Researcher: The target is a SpoIIAA-like protein from Boseongicola: MFTLDCDAGGFVRLNIGGKIDEAEMKAGLEEFLKIVQAADKTDFLYTIKDFEFPALQAIAVEFGYLPRLFASLPKIGKVAVVADQVWLRKAADIEGMLIPGLTIETFPPDAEDDAKAWLTGTA

The starting binder is an antibody Fv: VH: QVQLQESGPGLVKPSQTLSLTCTVSGYSYTSGAYYNWIRQHPGKGLEWIGYIELEYGDNYNPSLKSRVTISRDTSKNQFSLKLSSVTAADTAVYYCAREYKSDNYWGQGTLVTVSS VL: DVVMTQSPLSLPVTLGQPASISCRSSQSPNGLLFSLLLEWFQQRPGQSPRLLIYGGSGRASGVPDRFSGSGSGTDFTLKISRVEAEDVGVYYCYQSTKSSLTFGQGTKLEIK

Predicted complex (target, then binder):
Amino acid sequence: MFTLDCDAGGFVRLNIGGKIDEAEMKAGLEEFLKIVQAADKTDFLYTIKDFEFPALQAIAVEFGYLPRLFASLPKIGKVAVVADQVWLRKAADIEGMLIPGLTIETFPPDAEDDAKAWLTGTA
Amino acid sequence: QVQLQESGPGLVKPSQTLSLTCTVSGYSYTSGAYYNWIRQHPGKGLEWIGYIELEYGDNYNPSLKSRVTISRDTSKNQFSLKLSSVTAADTAVYYCAREYKSDNYWGQGTLVTVSS
Amino acid sequence: DVVMTQSPLSLPVTLGQPASISCRSSQSPNGLLFSLLLEWFQQRPGQSPRLLIYGGSGRASGVPDRFSGSGSGTDFTLKISRVEAEDVGVYYCYQSTKSSLTFGQGTKLEIK
Repeated sequence: MFTLDCDAGGFVRLNIGGKIDEAEMKAGLEEFLKIVQAADKTDFLYTIKDFEFPALQAIAVEFGYLPRLFASLPKIGKVAVVADQVWLRKAADIEGMLIPGLTIETFPPDAEDDAKAWLTGTA
Repeated sequence: QVQLQESGPGLVKPSQTLSLTCTVSGYSYTSGAYYNWIRQHPGKGLEWIGYIELEYGDNYNPSLKSRVTISRDTSKNQFSLKLSSVTAADTAVYYCAREYKSDNYWGQGTLVTVSS
Repeated sequence: DVVMTQSPLSLPVTLGQPASISCRSSQSPNGLLFSLLLEWFQQRPGQSPRLLIYGGSGRASGVPDRFSGSGSGTDFTLKISRVEAEDVGVYYCYQSTKSSLTFGQGTKLEIK
């Protein structure tokens, strides 16, 4: 699953779960890029549950989008990651530390309200 | 500066439970930090035992999982290791470590000997 | 379980010369887009381990720039551009993928 919803709080909810196939990867990345291009800066809430590594075909799709994803970095604001798997939270923290201009905070699955508070500046 | 200190008995008899406590000082409690136990057998390399993240997530080395419990006391800024049914093979230096993003701080280690 | 295999296990180096330590994983320690769940630790004689490299290539705070990490897939390398006397010790690679967290066997670096 790879879907996006606009939240009334002014951020985009990005729902990730299970094993993302090739079609889901393409559709999700196209919608992500459309949303990011429509605004000067977009904050995201990633909700990740039961994630499984995608098949090679879906990973190949993602690699094809890398130049456009990198070009979009200046338009990405805060990224809150709510994930049930610890290795995903570690990976997200590492990406935030290694990629200049990217602001990531990670949260366990029962702390989604804390994630939303951080995104809206009410934390 | 963050400092970690292991405490507990240096000698434990076979079949008993090894119990260690790590006291964390120098920083306030931080959401998203991982509180680890690692051991090092005499003359050997490092072996990860497990970690706890707050009270929400724990993960244990599969080879030890049936015997290990890691817990945290947030009011005392402490976390603890319990390893049950110990044998001489559990003799090692035990380290506690706190990892938060790129911050990674270790205690000085404490030798625990399992002997009759 | 992910097995981490280091080579060499013993590394004598002349002071001031470069050193290179290899680590091979039985499964790729990929995290997300760019992240690697791969760290390098240093343990000086009689001391606790300390983090040198996080995410495969990020240098931890207070680590001199003569230390660098690189690699991809299943092959990773720690390099020391100019070995100093204080670099004596054992170096471990470490991975923390979802199924297991494991150290390599260690590489003992010595001045010859």

How does it sit on the target?

Modeller: Every structure and outcome here is computed, not measured. Numbering runs sequentially along each chain, and residues without a heavy-chain or light-chain label are the target's.

The Fv straddles the helical stretch from Val86 to Leu98. Light-chain CDR-L1 lays hydrophobic side chains against it and against Glu62, Leu66 and Phe70, while hydrogen-bonding to Glu95 through its backbone. Heavy-chain Glu53, Glu99 and Lys101 form salt bridges with Arg89, Lys90 and Glu105, respectively.

Researcher: The first step combines light-chain Gly31Pro, Tyr54Glu and Ser96Leu. The glycine grazes Phe53, Trp87 and Ala91, the framework tyrosine rests on Met97 and Leu98, and the serine brushes Lys90. How would this variant fare against the starting design, our incumbent?

Modeller: Likely far worse, and the model cannot place it reliably. Glutamate may suit the greasy Met97 and Leu98 poorly, or proline may distort CDR-L1, but the replacements cannot be judged separately.

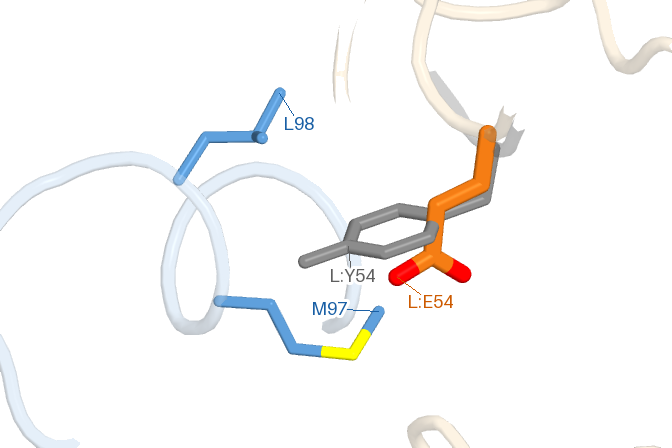
Light-chain Tyr54Glu near Met97 and Leu98, overlaid on the earlier pose, with the old side chain gray, the new one orange and target residues blue. Here and below, any dashes link polar atoms that lie close in one sampled model; a bond that most other predictions lack is treated as absent in the text.

Researcher: Light-chain Leu32, in CDR-L1, touches Leu88 and Ala91. Does Leu32Ile strengthen or weaken the complex?

Modeller: Neither, by prediction, so the incumbent stays. Isoleucine touches Ala91 and Ala92 instead, and light-chain Glu39 and Ser96 engage Lys90 as heavy-chain Tyr34 lets go of it. A similar hydrophobic side chain apparently serves equally well.

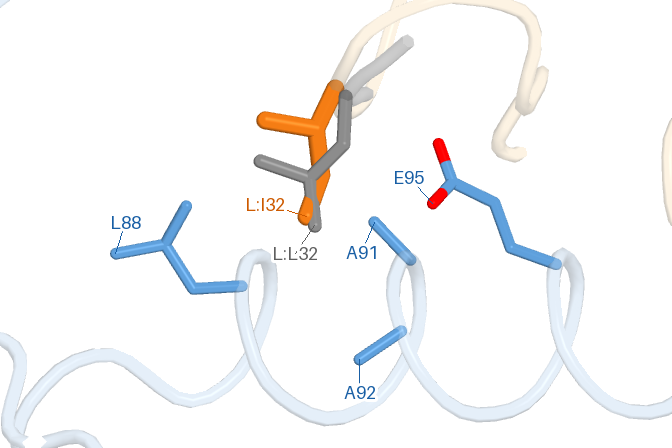
Light-chain Leu32Ile beside Leu88, Ala91, Ala92 and Glu95.

Researcher: Now light-chain Leu32Ile comes with light-chain Ser35Phe and heavy-chain Tyr56Gly. The serine nestles against Ala91, Ile94 and Glu95, and the CDR-H2 tyrosine lies on Pro108 and Asp110. What is the consequence for binding?

Modeller: Predicted binding becomes far weaker, with no dependable pose. The isoleucine is tolerated alone, so suspicion falls on the others. Phenylalanine may be too bulky so close to the helix, and glycine removes the ring covering Pro108.

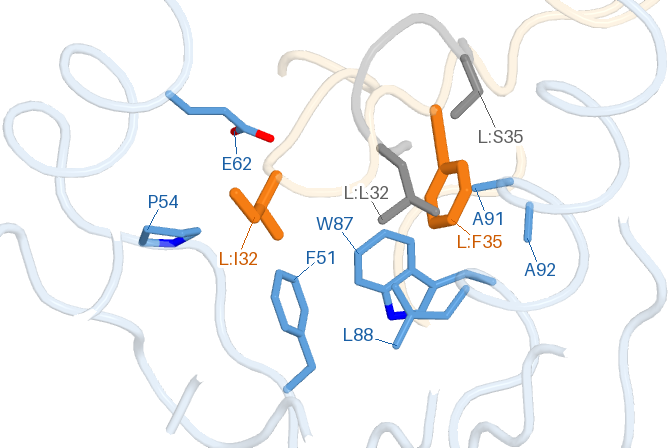
Light-chain Leu32Ile and Ser35Phe, overlaid on the earlier pose, with target residues including Trp87, Leu88, Ala91 and Ala92.

Researcher: Take heavy-chain Tyr34Trp and Tyr51Asn with light-chain Asn30Leu. Both tyrosines touch Val86, the first also meets Lys90, and the asparagine has no lasting contact. Is the combination favourable or unfavourable?

Modeller: Unfavourable in the prediction. Tryptophan keeps Val86 but not Lys90, which light-chain Glu39 and Ser96 take up. The new asparagine makes no consistent contact, and the leucine reaches Phe63. Thinner cover around Val86 may outweigh that gain, though no replacement is isolated.

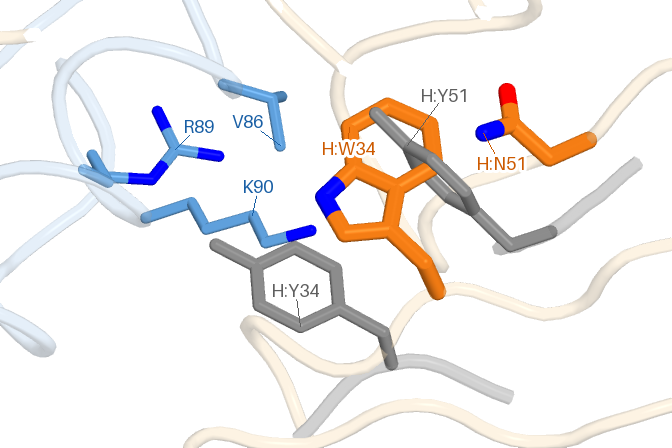
Heavy-chain Tyr34Trp and Tyr51Asn near Val86, Arg89 and Lys90.

Researcher: Consider light-chain Gly31Asp, Leu32Phe and Tyr54Trp. The old residues skim Phe53, Trp87 and Ala91, touch Leu88 and Ala91, and cover Met97 and Leu98, respectively. Is this a worse binder than the incumbent?

Modeller: No, it is expected to bind about the same, and is not kept. The pose shifts, and neither the aspartate nor the phenylalanine holds onto the target. Light-chain Phe34 loses Phe70 and its bond to Glu95, while the tryptophan and light-chain Leu36 both gain Ile94. That added hydrophobic contact may offset the losses.

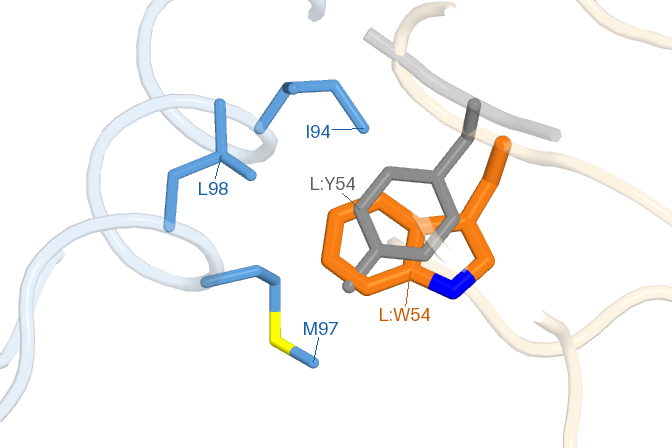
Light-chain Tyr54Trp beside Ile94, Met97 and Leu98.

Researcher: Heavy-chain Tyr56 lies against the loop residues Pro108 and Asp110. Is Tyr56Phe an improvement or a regression?

Modeller: Neither; it is modelled on par, and the tyrosine stays. Phenylalanine sits on Pro108 and Pro109. The hydroxyl seems dispensable, presumably because either ring can lie against proline.

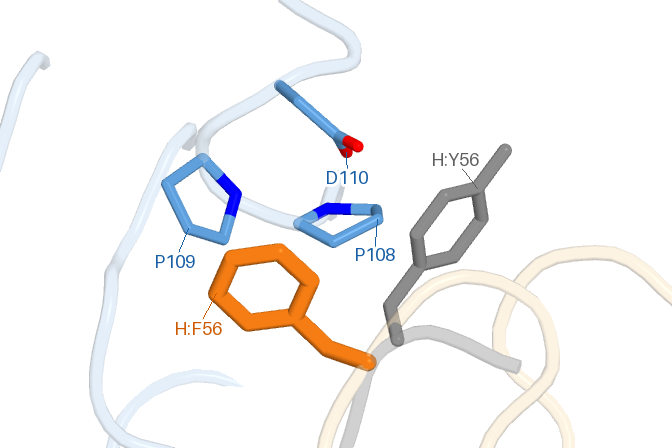
Heavy-chain Tyr56Phe with Pro108, Pro109 and Asp110.

Researcher: Heavy-chain Tyr51, in CDR-H2, leans on Val86. Were the binder to carry Tyr51Ile, how would it fare?

Modeller: Likely worse than the incumbent. Isoleucine loses touch with the target, as asparagine does here. Both are shorter than tyrosine, which suggests that reach matters and hydrophobicity alone is not enough.

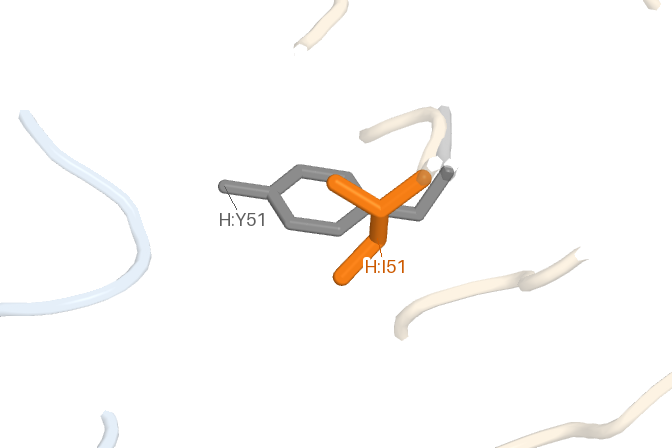
Heavy-chain Tyr51Ile, with the old binder overlaid on the new pose and no target residue near enough to draw.

Researcher: Light-chain Gly55, in CDR-L2, just brushes Ile94 and Leu98. Does Gly55Ile strengthen or weaken the complex?

Modeller: It weakens the predicted complex greatly, leaving no trustworthy placement. Those hydrophobic neighbours look inviting, but there may be no room for a branched side chain, or the loop may need glycine's backbone freedom.

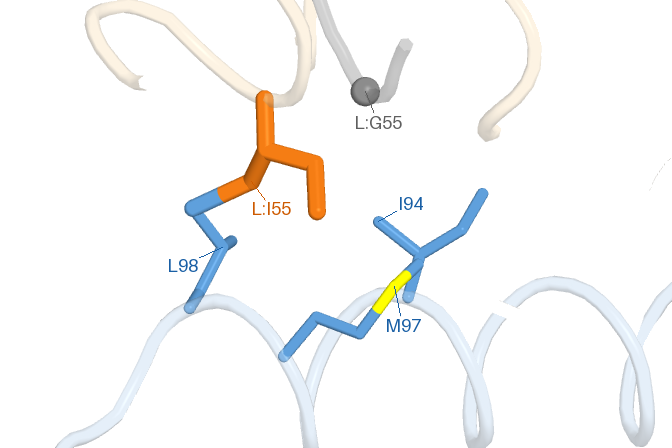
Light-chain Gly55Ile near Ile94, Met97 and Leu98.

Researcher: This step joins heavy-chain Glu99Leu with light-chain Leu32Asp and Phe34Met. The CDR-H3 glutamate pairs with Lys90, the leucine touches Leu88 and Ala91, and the phenylalanine meets Leu66, Phe70 and Ile99. What happens to binding?

Modeller: It becomes much weaker in the model, which settles on no clear arrangement. Removing a partner of Lys90 and putting a charge against a hydrophobic helix face are both plausible causes, but neither is tested alone.

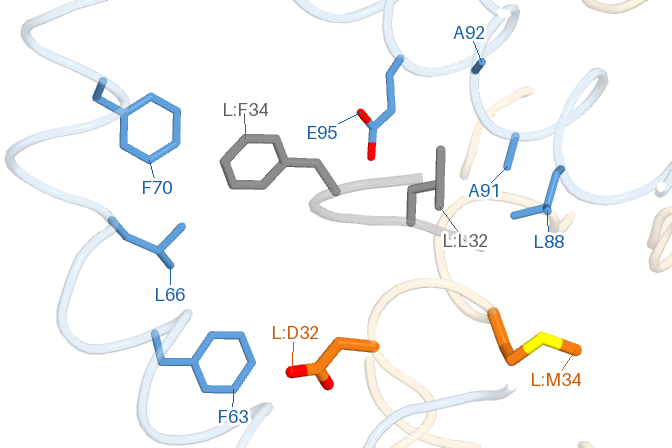
Light-chain Leu32Asp and Phe34Met, overlaid on the earlier pose, with target residues including Leu66, Phe70, Leu88 and Ala91.

Researcher: Heavy-chain Tyr100, in CDR-H3, makes only glancing contact with Glu105. Is Tyr100Arg favourable or unfavourable?

Modeller: Strongly favourable by prediction, and it becomes the incumbent. Arginine forms a salt bridge with Glu105 alongside heavy-chain Lys101. Heavy-chain Ser31 gains a hydrogen bond to the Thr106 backbone, and light-chain Ser35 gains bonds to Glu95 and the Ala91 backbone, although light-chain contacts with Leu88 and Leu98 lapse. A long, positive side chain probably suits this acidic spot on the strand and helps seat the neighbouring loops.

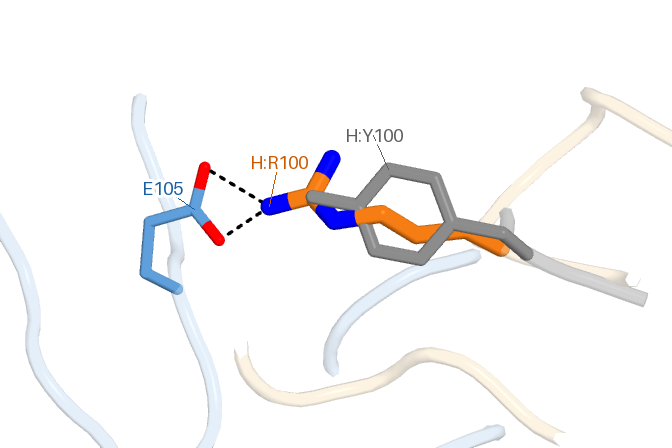
Heavy-chain Tyr100Arg beside Glu105.

Researcher: On that design, take heavy-chain Arg100Lys, Lys101Leu and Ser102Tyr. The arginine and lysine pair with Glu105, the lysine also lies along Asp93 and Met97 and bonds to the Ile104 backbone, and the serine grazes Met97. Is this a worse binder?

Modeller: Yes, it is predicted to bind far worse, without a convincing pose. Leucine cannot make the old lysine's polar bonds, and tyrosine may crowd Met97. This grouped result cannot tell us whether lysine alone could stand in for arginine.

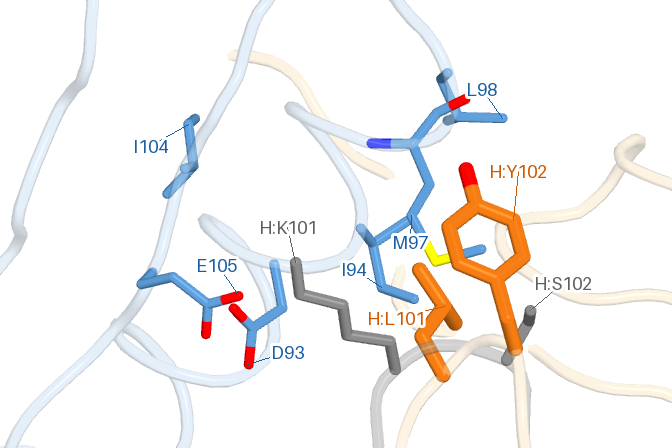
Heavy-chain Lys101Leu and Ser102Tyr, overlaid on the earlier pose, with target residues including Asp93, Met97, Ile104 and Glu105.

Researcher: Next come heavy-chain Ser31Tyr and Gly32Ser, in CDR-H1, with light-chain Phe34Tyr. The serine bonds to the Thr106 backbone and touches Phe107, the glycine skims Asp93 and Thr106, and the phenylalanine meets Phe70, Glu95 and Ile99. Improvement or regression?

Modeller: A predicted improvement, and all three replacements enter the incumbent. Heavy-chain Tyr31 spreads over Phe107, Pro108, Ala111 and Asp114, hydrogen-bonding to the aspartate. Heavy-chain Ser32 takes over the Thr106 backbone bond and engages its side chain too. Light-chain Tyr34 keeps Phe70, Ile99 and the backbone bond to Glu95. The broader CDR-H1 footprint is a plausible explanation, though no single replacement can take the credit.

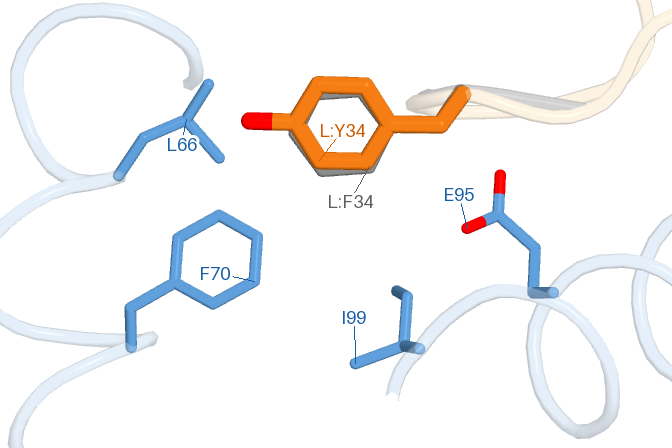
Light-chain Phe34Tyr among Leu66, Phe70, Glu95 and Ile99.

Researcher: With its ring against Phe70 and Ile99, light-chain Tyr34 also bonds to Glu95. Were the binder to carry Tyr34Asn, how would it fare?

Modeller: Likely on par, so the tyrosine stays. Asparagine gives up Phe70 and Ile99 but keeps the backbone bond to Glu95. The ring apparently adds little in this design.

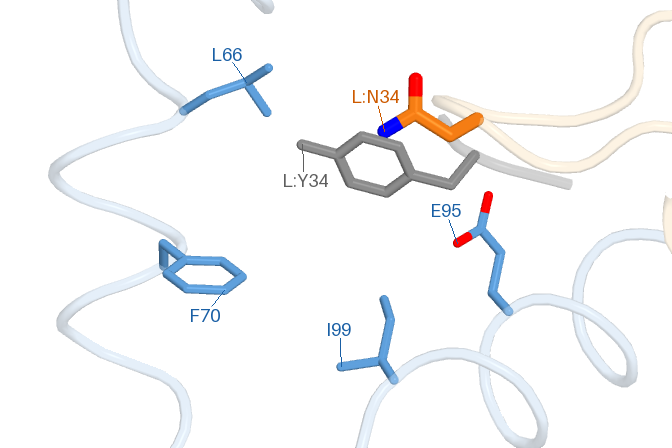
Light-chain Tyr34Asn with Leu66, Phe70, Glu95 and Ile99.

Researcher: Heavy-chain Tyr34, in CDR-H1, rests against Val86 and Lys90. Does Tyr34Glu strengthen or weaken the complex?

Modeller: The modelled complex is far weaker. Glutamate still touches both residues and even forms a salt bridge with Lys90, so the local contacts do not explain it. However, light-chain Ser35 loses its hydrogen bonds to Ala91 and Glu95. The ring may help position the helix for the light chain.

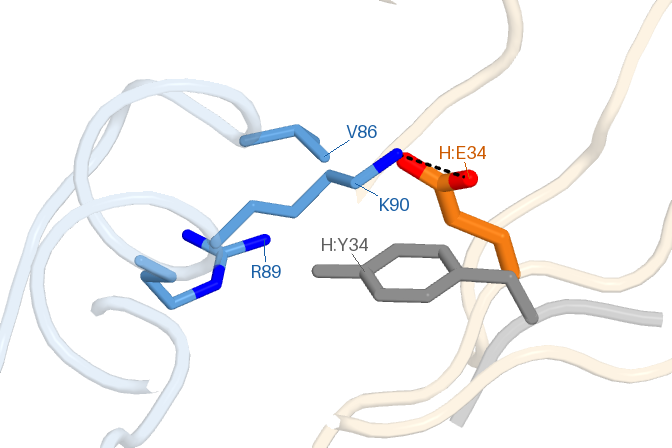
Heavy-chain Tyr34Glu near Val86, Arg89 and Lys90.

Researcher: Heavy-chain Glu53, in CDR-H2, pairs with Arg89. What consequence does Glu53Lys have?

Modeller: Expected binding becomes far weaker, and no reliable pose emerges. The charge reversal probably turns attraction to Arg89 into repulsion.

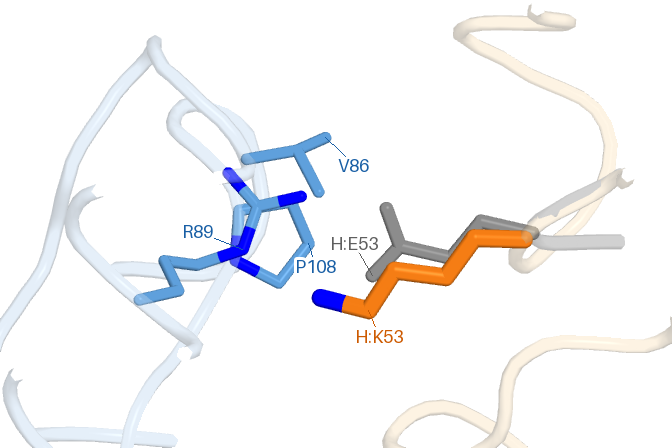
Heavy-chain Glu53Lys, overlaid on the earlier pose, near Val86, Arg89 and Pro108.

Researcher: Back at heavy-chain Tyr34, with its contacts to Val86 and Lys90, is Tyr34Gly favourable or unfavourable?

Modeller: Strongly unfavourable in the prediction. Glycine makes no lasting contact, light-chain Ser35 again loses its bonds to Glu95, and heavy-chain Glu55 ends up near the like-charged Asp110. As with glutamate, losing the ring seems to unsettle the wider interface.

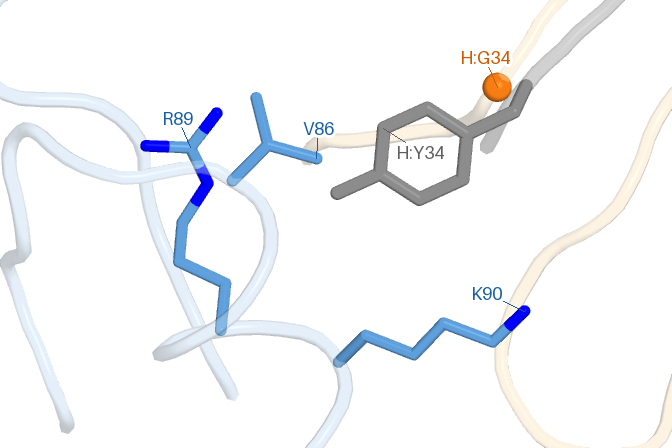
Heavy-chain Tyr34Gly near Val86, Arg89 and Lys90.

Researcher: Which design comes out best overall?

Modeller: The one carrying heavy-chain Ser31Tyr, Gly32Ser and Tyr100Arg with light-chain Phe34Tyr. It is predicted to bind far better than the start, with a confidently modelled interface.

Its sequence is: VH: QVQLQESGPGLVKPSQTLSLTCTVSGYSYTYSAYYNWIRQHPGKGLEWIGYIELEYGDNYNPSLKSRVTISRDTSKNQFSLKLSSVTAADTAVYYCARERKSDNYWGQGTLVTVSS VL: DVVMTQSPLSLPVTLGQPASISCRSSQSPNGLLYSLLLEWFQQRPGQSPRLLIYGGSGRASGVPDRFSGSGSGTDFTLKISRVEAEDVGVYYCYQSTKSSLTFGQGTKLEIK

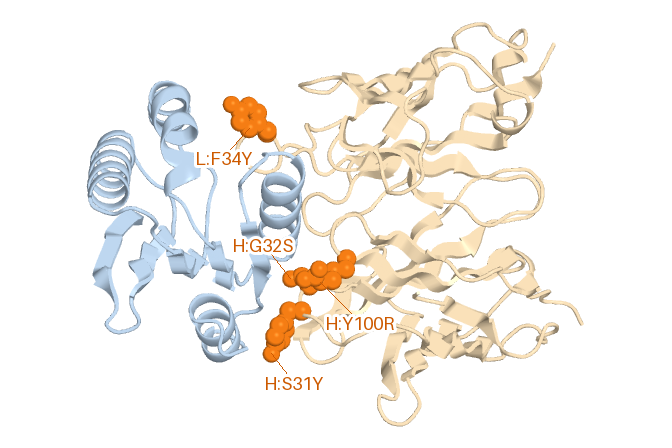
The whole final complex, with the target pale blue, the binder pale orange and side chains that differ from the start as orange spheres.

Researcher: What does this target want from a binder?

Modeller: The predictions favor matched charges: acidic heavy-chain Glu53 facing Arg89 and basic heavy-chain Arg100 facing Glu105. Heavy-chain Glu99 and Lys101 fit that pattern, though they are only replaced in groups. The predictions also favor tyrosine at heavy-chain 34 and 51, an aromatic ring at heavy-chain 56 over Pro108, and heavy-chain Tyr31 with Ser32 around Thr106 to Asp114.

On the light-chain side, they favor keeping CDR-L1's hydrogen bonds to Glu95, a small residue at 35, glycine at 55 and an aromatic at 54 over Met97. Light-chain 32 and 34 are more forgiving. They disfavor a positive charge facing Arg89, bulk at light-chain 55, and giving up the heavy-chain Tyr34 ring, even for a new salt bridge.